Interviewer: An isoleucine on a strand of our target, an ASCH domain-containing protein from unclassified Caudoviricetes, offers both its side chain and its backbone to a 76-residue minibinder.

The target is: MQRIRLKGDHFDKVLRGAGAVIRISKKTPDLGEAVLWCENVPPYEVKVIIDRITILPWETLNPYDIGKTGFKGTGILREALENFYDIKIKPRQTVRMIEFFKDEDNDG

The starting binder is: SERARRAELLREIARVDLSTLAEVQRAHHDLIRRSVAAGKLNAAHGRRLLARAIAGGPKSRLIVPPDTERALRRRQ

Folding the sequences together gives this model.
Amino acid sequence: MQRIRLKGDHFDKVLRGAGAVIRISKKTPDLGEAVLWCENVPPYEVKVIIDRITILPWETLNPYDIGKTGFKGTGILREALENFYDIKIKPRQTVRMIEFFKDEDNDG
Amino acid sequence: SERARRAELLREIARVDLSTLAEVQRAHHDLIRRSVAAGKLNAAHGRRLLARAIAGGPKSRLIVPPDTERALRRRQ
Repeated sequence: MQRIRLKGDHFDKVLRGAGAVIRISKKTPDLGEAVLWCENVPPYEVKVIIDRITILPWETLNPYDIGKTGFKGTGILREALENFYDIKIKPRQTVRMIEFFKDEDNDG
Repeated sequence: SERARRAELLREIARVDLSTLAEVQRAHHDLIRRSVAAGKLNAAHGRRLLARAIAGGPKSRLIVPPDTERALRRRQ
């Protein structure tokens, strides 16, 4: 089963109900079952089903996309990602929006 | 058969010249290939997504949903 490491801010928002994360990574996950994990934030792992993947330039993200991540605005998300990856995000930076639902309460 | 149509599409996908594609297009190509091979996209849908990915260039936005949500869920 694929495992996707999230940084603490993203993982916390997923725990609070966010249905998407945005990553700057060369690796694109598969649709289907996945484990989202963060070494520093209990319960450390969340099993999800990835049901949509969008690959897009940073500049094409809209407020609806940002809202799915639980971040309050594009600027806050940009700062978190730039700080996290130690980069400056250029307008054409490829990002991956990974959408999912939790596989714990509806597995039955 | 749908299985035969997916197999034909996978051969077409394999013939795409990746050296002519931008990074986002290569990512689209790879995700479409894997999704078709896993049976999560049917051939008609995979072909439309592939054509869109190639035509869209380096700034294109591509959404890759499955053909059915059932393909994503584990059997209970």

How do they meet?

Designer: All structures and outcomes here are computed, not measured. That isoleucine, target Ile55, touches Ala27 and His28 on the binder's second helix. Binder Leu62 and Val64 pair backbone to backbone with target Ile55 and Ile53.

Interviewer: Could the mutation P66S boost binding?

Designer: Yes, it is predicted to. Serine, in the loop after the binder's strand, keeps proline's packing against target Leu31 and Asp51 and adds a backbone hydrogen bond to Asp51. Proline lacks an amide hydrogen, so replacing it plausibly extends the strand pairing. Binder Glu69 also gains packing, though binder Lys40 loses a hydrogen bond. P66S enters the working design.

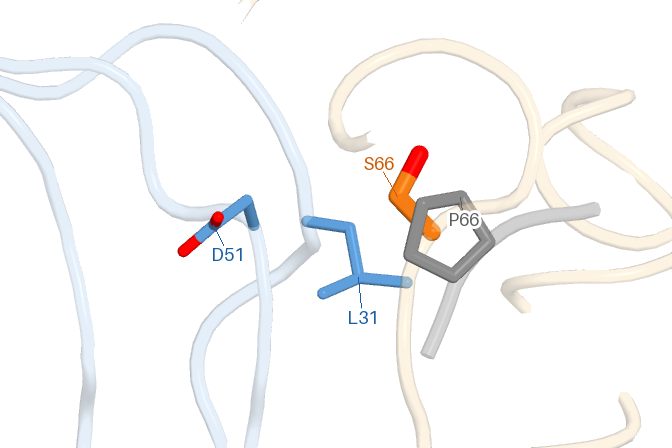
P66S beside target Leu31 and Asp51, with the old side chain gray, the new one orange and target residues blue. The close-ups each come from a single predicted structure, whose polar contacts are dashed; a bond that most other predictions lack is treated as absent in the text.

Interviewer: Say whether A27E raises binding.

Designer: It doesn't; predicted binding falls. Glutamate forms a salt bridge with target Arg96, but this helix position and binder Val24 both lose their packing against target Ile55. The charge pair apparently cannot repay that loss, so alanine stays.

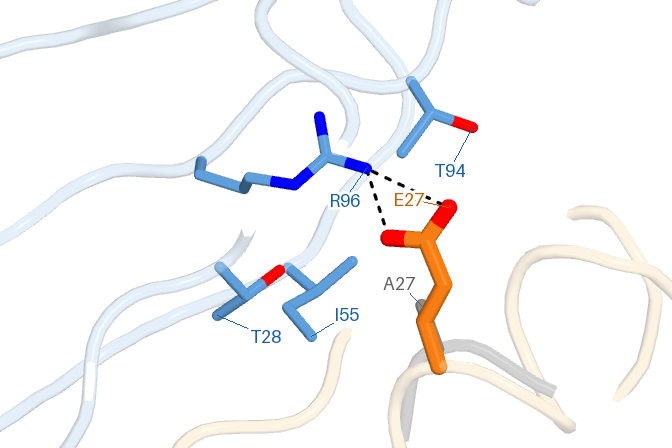
A27E with target Thr28, Ile55, Thr94 and Arg96.

Interviewer: Does K59R compromise recognition of the target?

Designer: No, modelled recognition improves. In the working design, this loop lysine lies against target Arg92, a like charge. Arginine does too, but also forms a salt bridge with target Glu59, perhaps helped by its longer reach. K59R is carried forward.

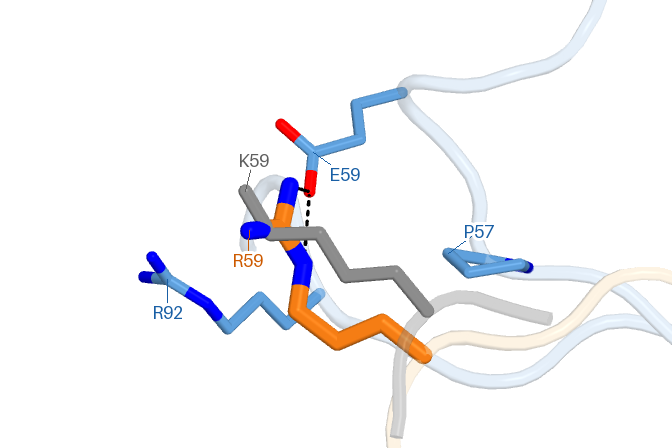
K59R with target Pro57, Glu59 and Arg92.

Interviewer: Describe how the R73Y variant binds compared with the working design.

Designer: It is predicted to bind far more weakly. Arginine, in the binder's tail, pairs with target Asp51 and rests against Phe101, whereas tyrosine holds no lasting contact. Binder Ser66 and Glu69 lose some packing too, suggesting that arginine anchors this stretch. It stays.

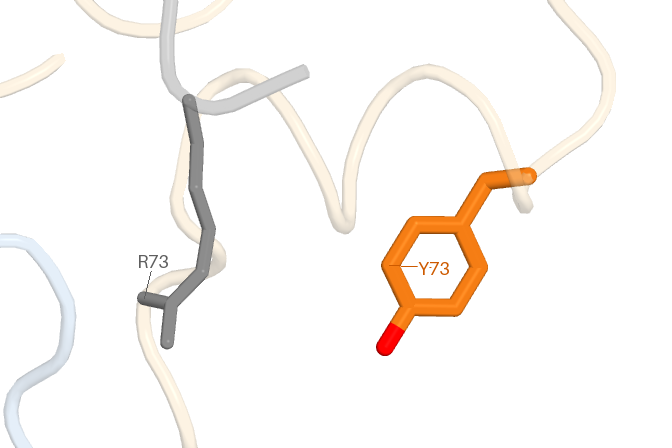
R73Y, with the old binder laid onto the new pose and no target residue near enough to draw.

Interviewer: Could L72K strengthen binding?

Designer: No, binding is expected to stay level. This leucine in the binder's fourth helix now only grazes target Phe101, and lysine does likewise. Leucine remains.

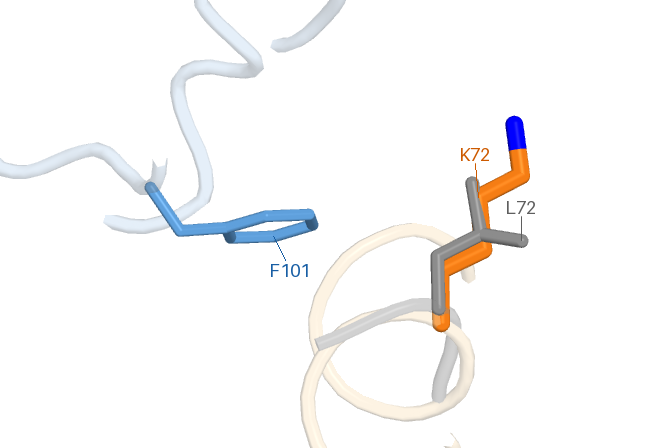
L72K with target Phe101.

Interviewer: Say whether L72D raises binding.

Designer: It doesn't; predicted binding is flat. Aspartate gives up that faint touch, while binder Ala71 meets target Phe101. With either charge tolerated, this side chain probably contributes little. The mutation is not kept.

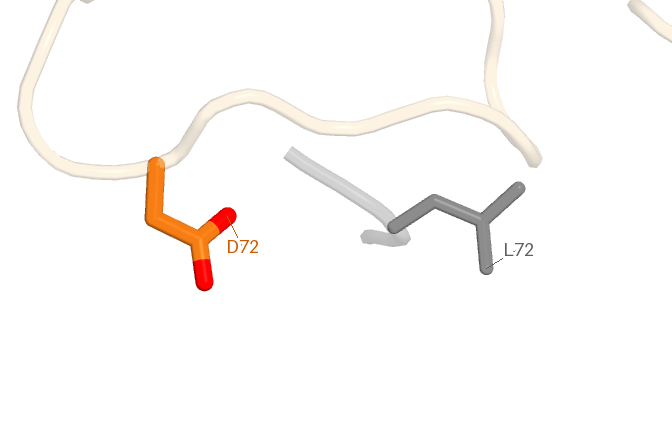
L72D, with the old binder laid onto the new pose and no target residue near enough to draw.

Interviewer: Does L31Q compromise recognition?

Designer: Yes, severely, in the prediction. The binder's Leu31, on the second helix, sits against target Thr28 and Ile53. Glutamine touches the target's Leu31 and Ile53 and hydrogen-bonds to the Ile53 backbone, but the binder docks differently. A polar amide seems ill suited to the original packing, so leucine stays.

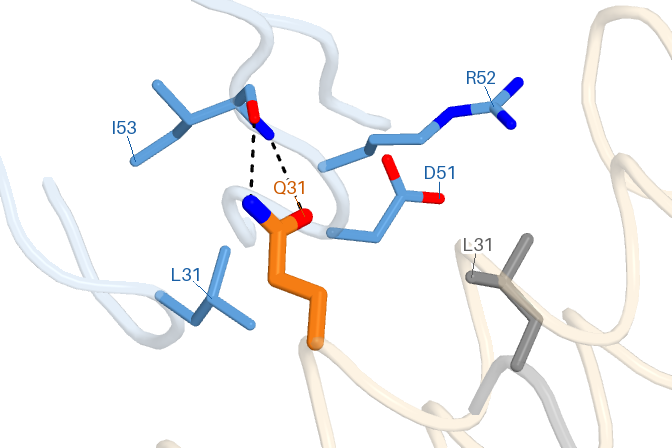
L31Q with target Leu31, Asp51, Arg52 and Ile53, the old binder laid onto the new pose.

Interviewer: How does the Q76L variant compare with the working design?

Designer: Its computed binding is weaker. The binder's terminal glutamine leans on target Phe101, while leucine finds no stable partner. Extra hydrophobicity does not guarantee contact with an aromatic ring, and glutamine is retained.

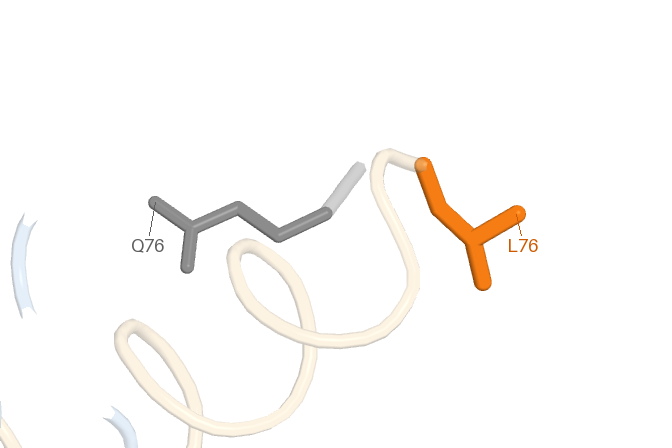
Q76L, with the old binder laid onto the new pose and no target residue near enough to draw.

Interviewer: Could L31I boost binding?

Designer: No, predicted binding holds steady. Isoleucine meets target Thr28 and Ile53 just as leucine does, suggesting that nonpolar character matters more here than branching. The working design keeps leucine.

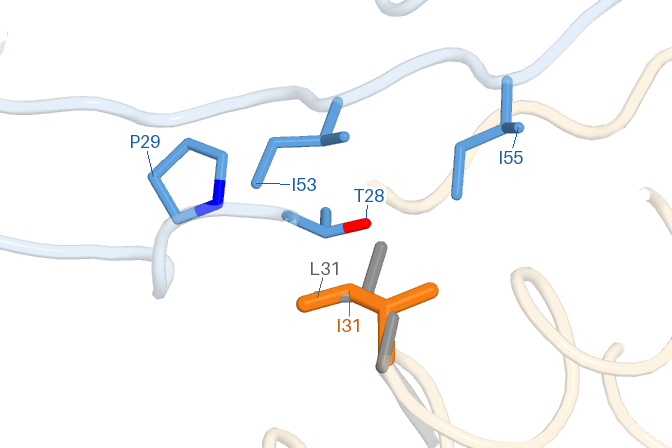
L31I with target Thr28, Pro29, Ile53 and Ile55.

Interviewer: Say whether R59E raises binding.

Designer: It doesn't; it lowers predicted binding sharply. The reversed charge pairs with target Arg92 but now faces a like charge in target Glu59. Binder Arg70 also loses its bridge to target Asp51. Taken with K59R, this suggests that complementing target Glu59 matters more than complementing Arg92. Arginine stays.

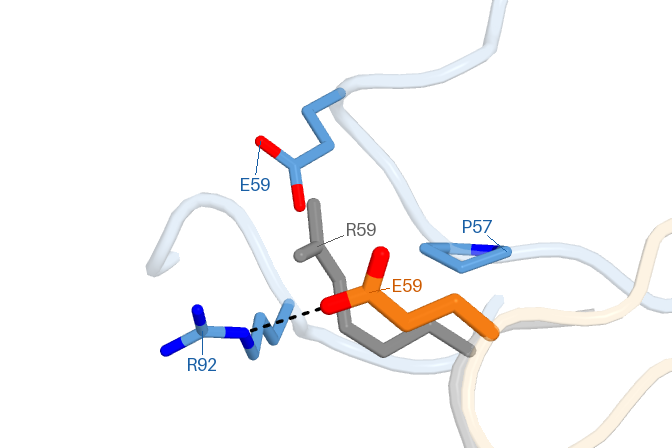
R59E with target Pro57, Glu59 and Arg92.

Interviewer: Does E23D compromise recognition?

Designer: No, modelled recognition is unaffected. This glutamate on the second helix merely brushes target Lys26 and Thr94, so the shorter aspartate, which has no persistent contact, probably forfeits little. Glutamate remains.

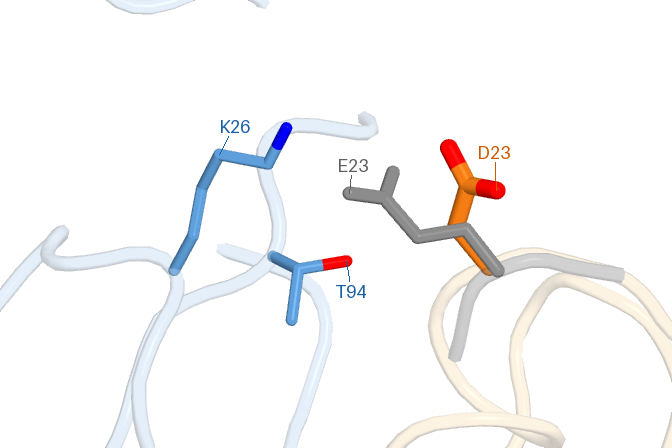
E23D with target Lys26 and Thr94.

Interviewer: Describe how the H28L variant binds relative to the working design.

Designer: Far more weakly, by prediction. Histidine lies against target Ile55 and hydrogen-bonds to its backbone. Leucine's side chain cannot make that bond, a plausible cause, although the variant cannot be placed reliably enough to read its contacts. It is dropped.

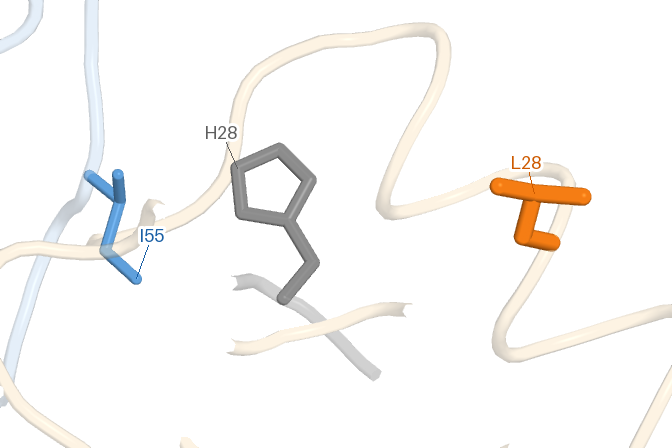
H28L with target Ile55, the variant laid onto the earlier design's pose.

Interviewer: Could R70K improve binding?

Designer: No, it is expected to stay about the same. Arginine on the fourth helix bridges to target Asp51 but sits near the positive target Arg52, while lysine engages neither steadily. Losing an attraction and a repulsion together may cancel out. Arginine is retained.

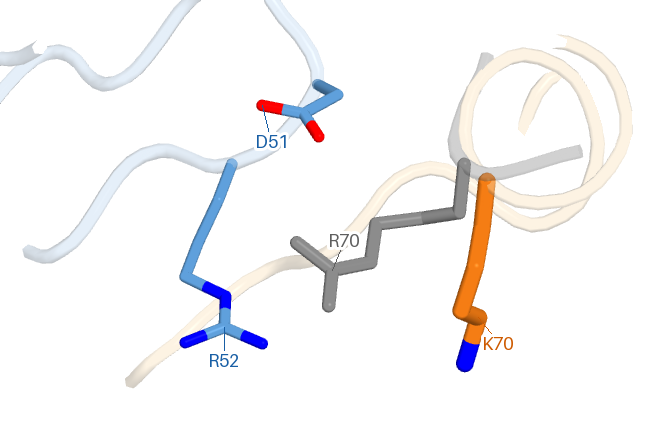
R70K with target Asp51 and Arg52.

Interviewer: Say whether H28Q raises binding.

Designer: It does, in the prediction. Glutamine preserves both the packing against target Ile55 and the hydrogen bond to its backbone, so its own contacts don't explain the gain. The helix may settle better, since binder Val24 gains packing against target Ile55 and Leu56. Binder Arg59 also comes to rest against target Glu59. H28Q joins the working design.

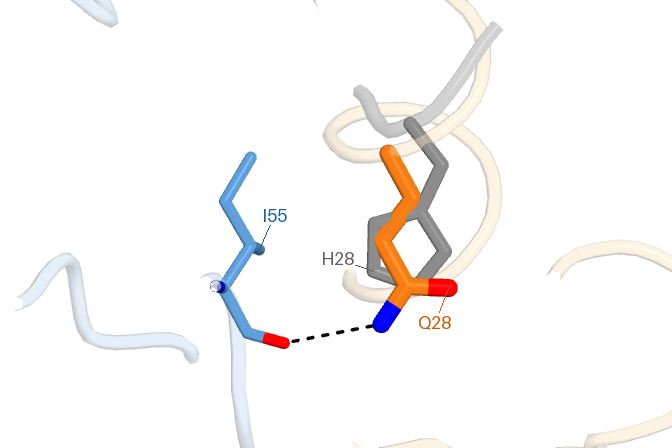
H28Q with target Ile55.

Interviewer: With that in place, does L31Q compromise recognition?

Designer: Yes, predicted recognition again suffers badly. Leucine now touches target Thr28, Ile53 and Ile55, and with glutamine no trustworthy arrangement emerges. This step reinforces the inference that the patch needs a nonpolar partner. Leucine stays.

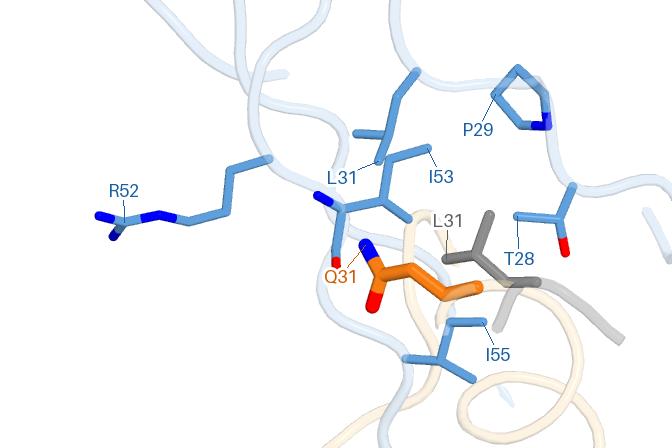
L31Q with target Thr28, Pro29, Leu31, Arg52, Ile53 and Ile55, the variant laid onto the earlier design's pose.

Interviewer: How does the E23Q variant bind compared with the working design?

Designer: About equally, as computed. Glutamate and glutamine both just skim target Thr94, so the charge seems unimportant. The mutation is not adopted.

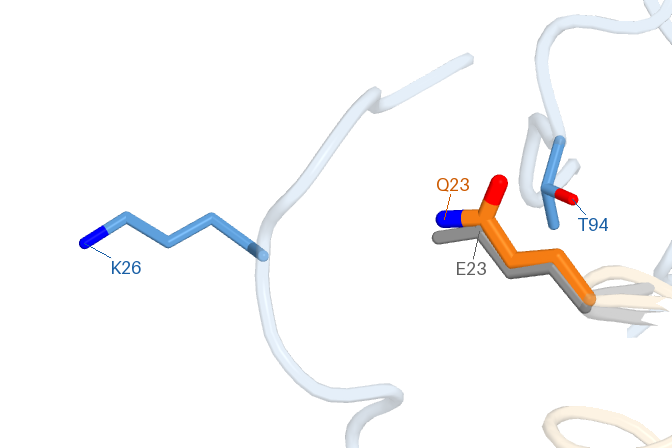
E23Q with target Lys26 and Thr94.

Interviewer: Which design comes out best overall?

Designer: The one carrying P66S, K59R and H28Q. It is predicted to bind far better than the start, with a confidently modelled interface.

Its sequence is: SERARRAELLREIARVDLSTLAEVQRAQHDLIRRSVAAGKLNAAHGRRLLARAIAGGPRSRLIVPSDTERALRRRQ

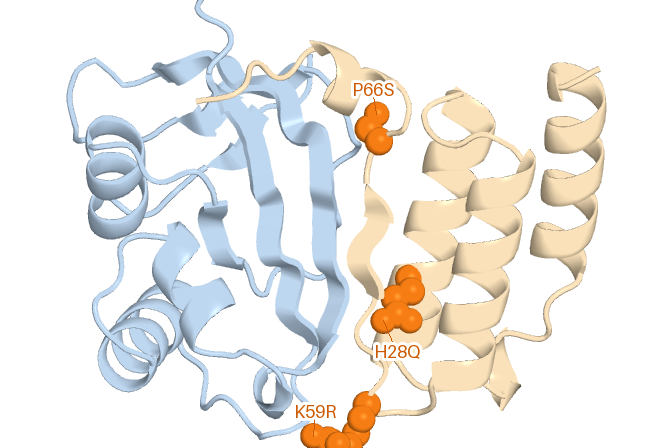
The whole final complex, with the target pale blue, the binder pale orange and the side chains changed by P66S, K59R and H28Q as orange spheres.

Interviewer: What does this target want from a binder?

Designer: The predictions favor backbone pairing from binder positions 62, 64 and 66 to target Ile55, Ile53 and Asp51, with serine preferred to proline at 66. On the binder's helix, they favor nonpolar packing from Val24, Ala27 and a leucine or isoleucine at 31. Position 28 does best with a side chain that both packs against target Ile55 and hydrogen-bonds to its backbone, glutamine ahead of histidine. Around this core, they favor binder arginines at 59 and 73, facing target Glu59 and Asp51.

They disfavor glutamate at binder positions 27 and 59, leucine at 28 and 76, glutamine at 31 and tyrosine at 73, while 23, 70 and 72 tolerate the changes tried. A new salt bridge or hydrogen bond appears to be a poor trade when it disturbs the packing over the target's isoleucines.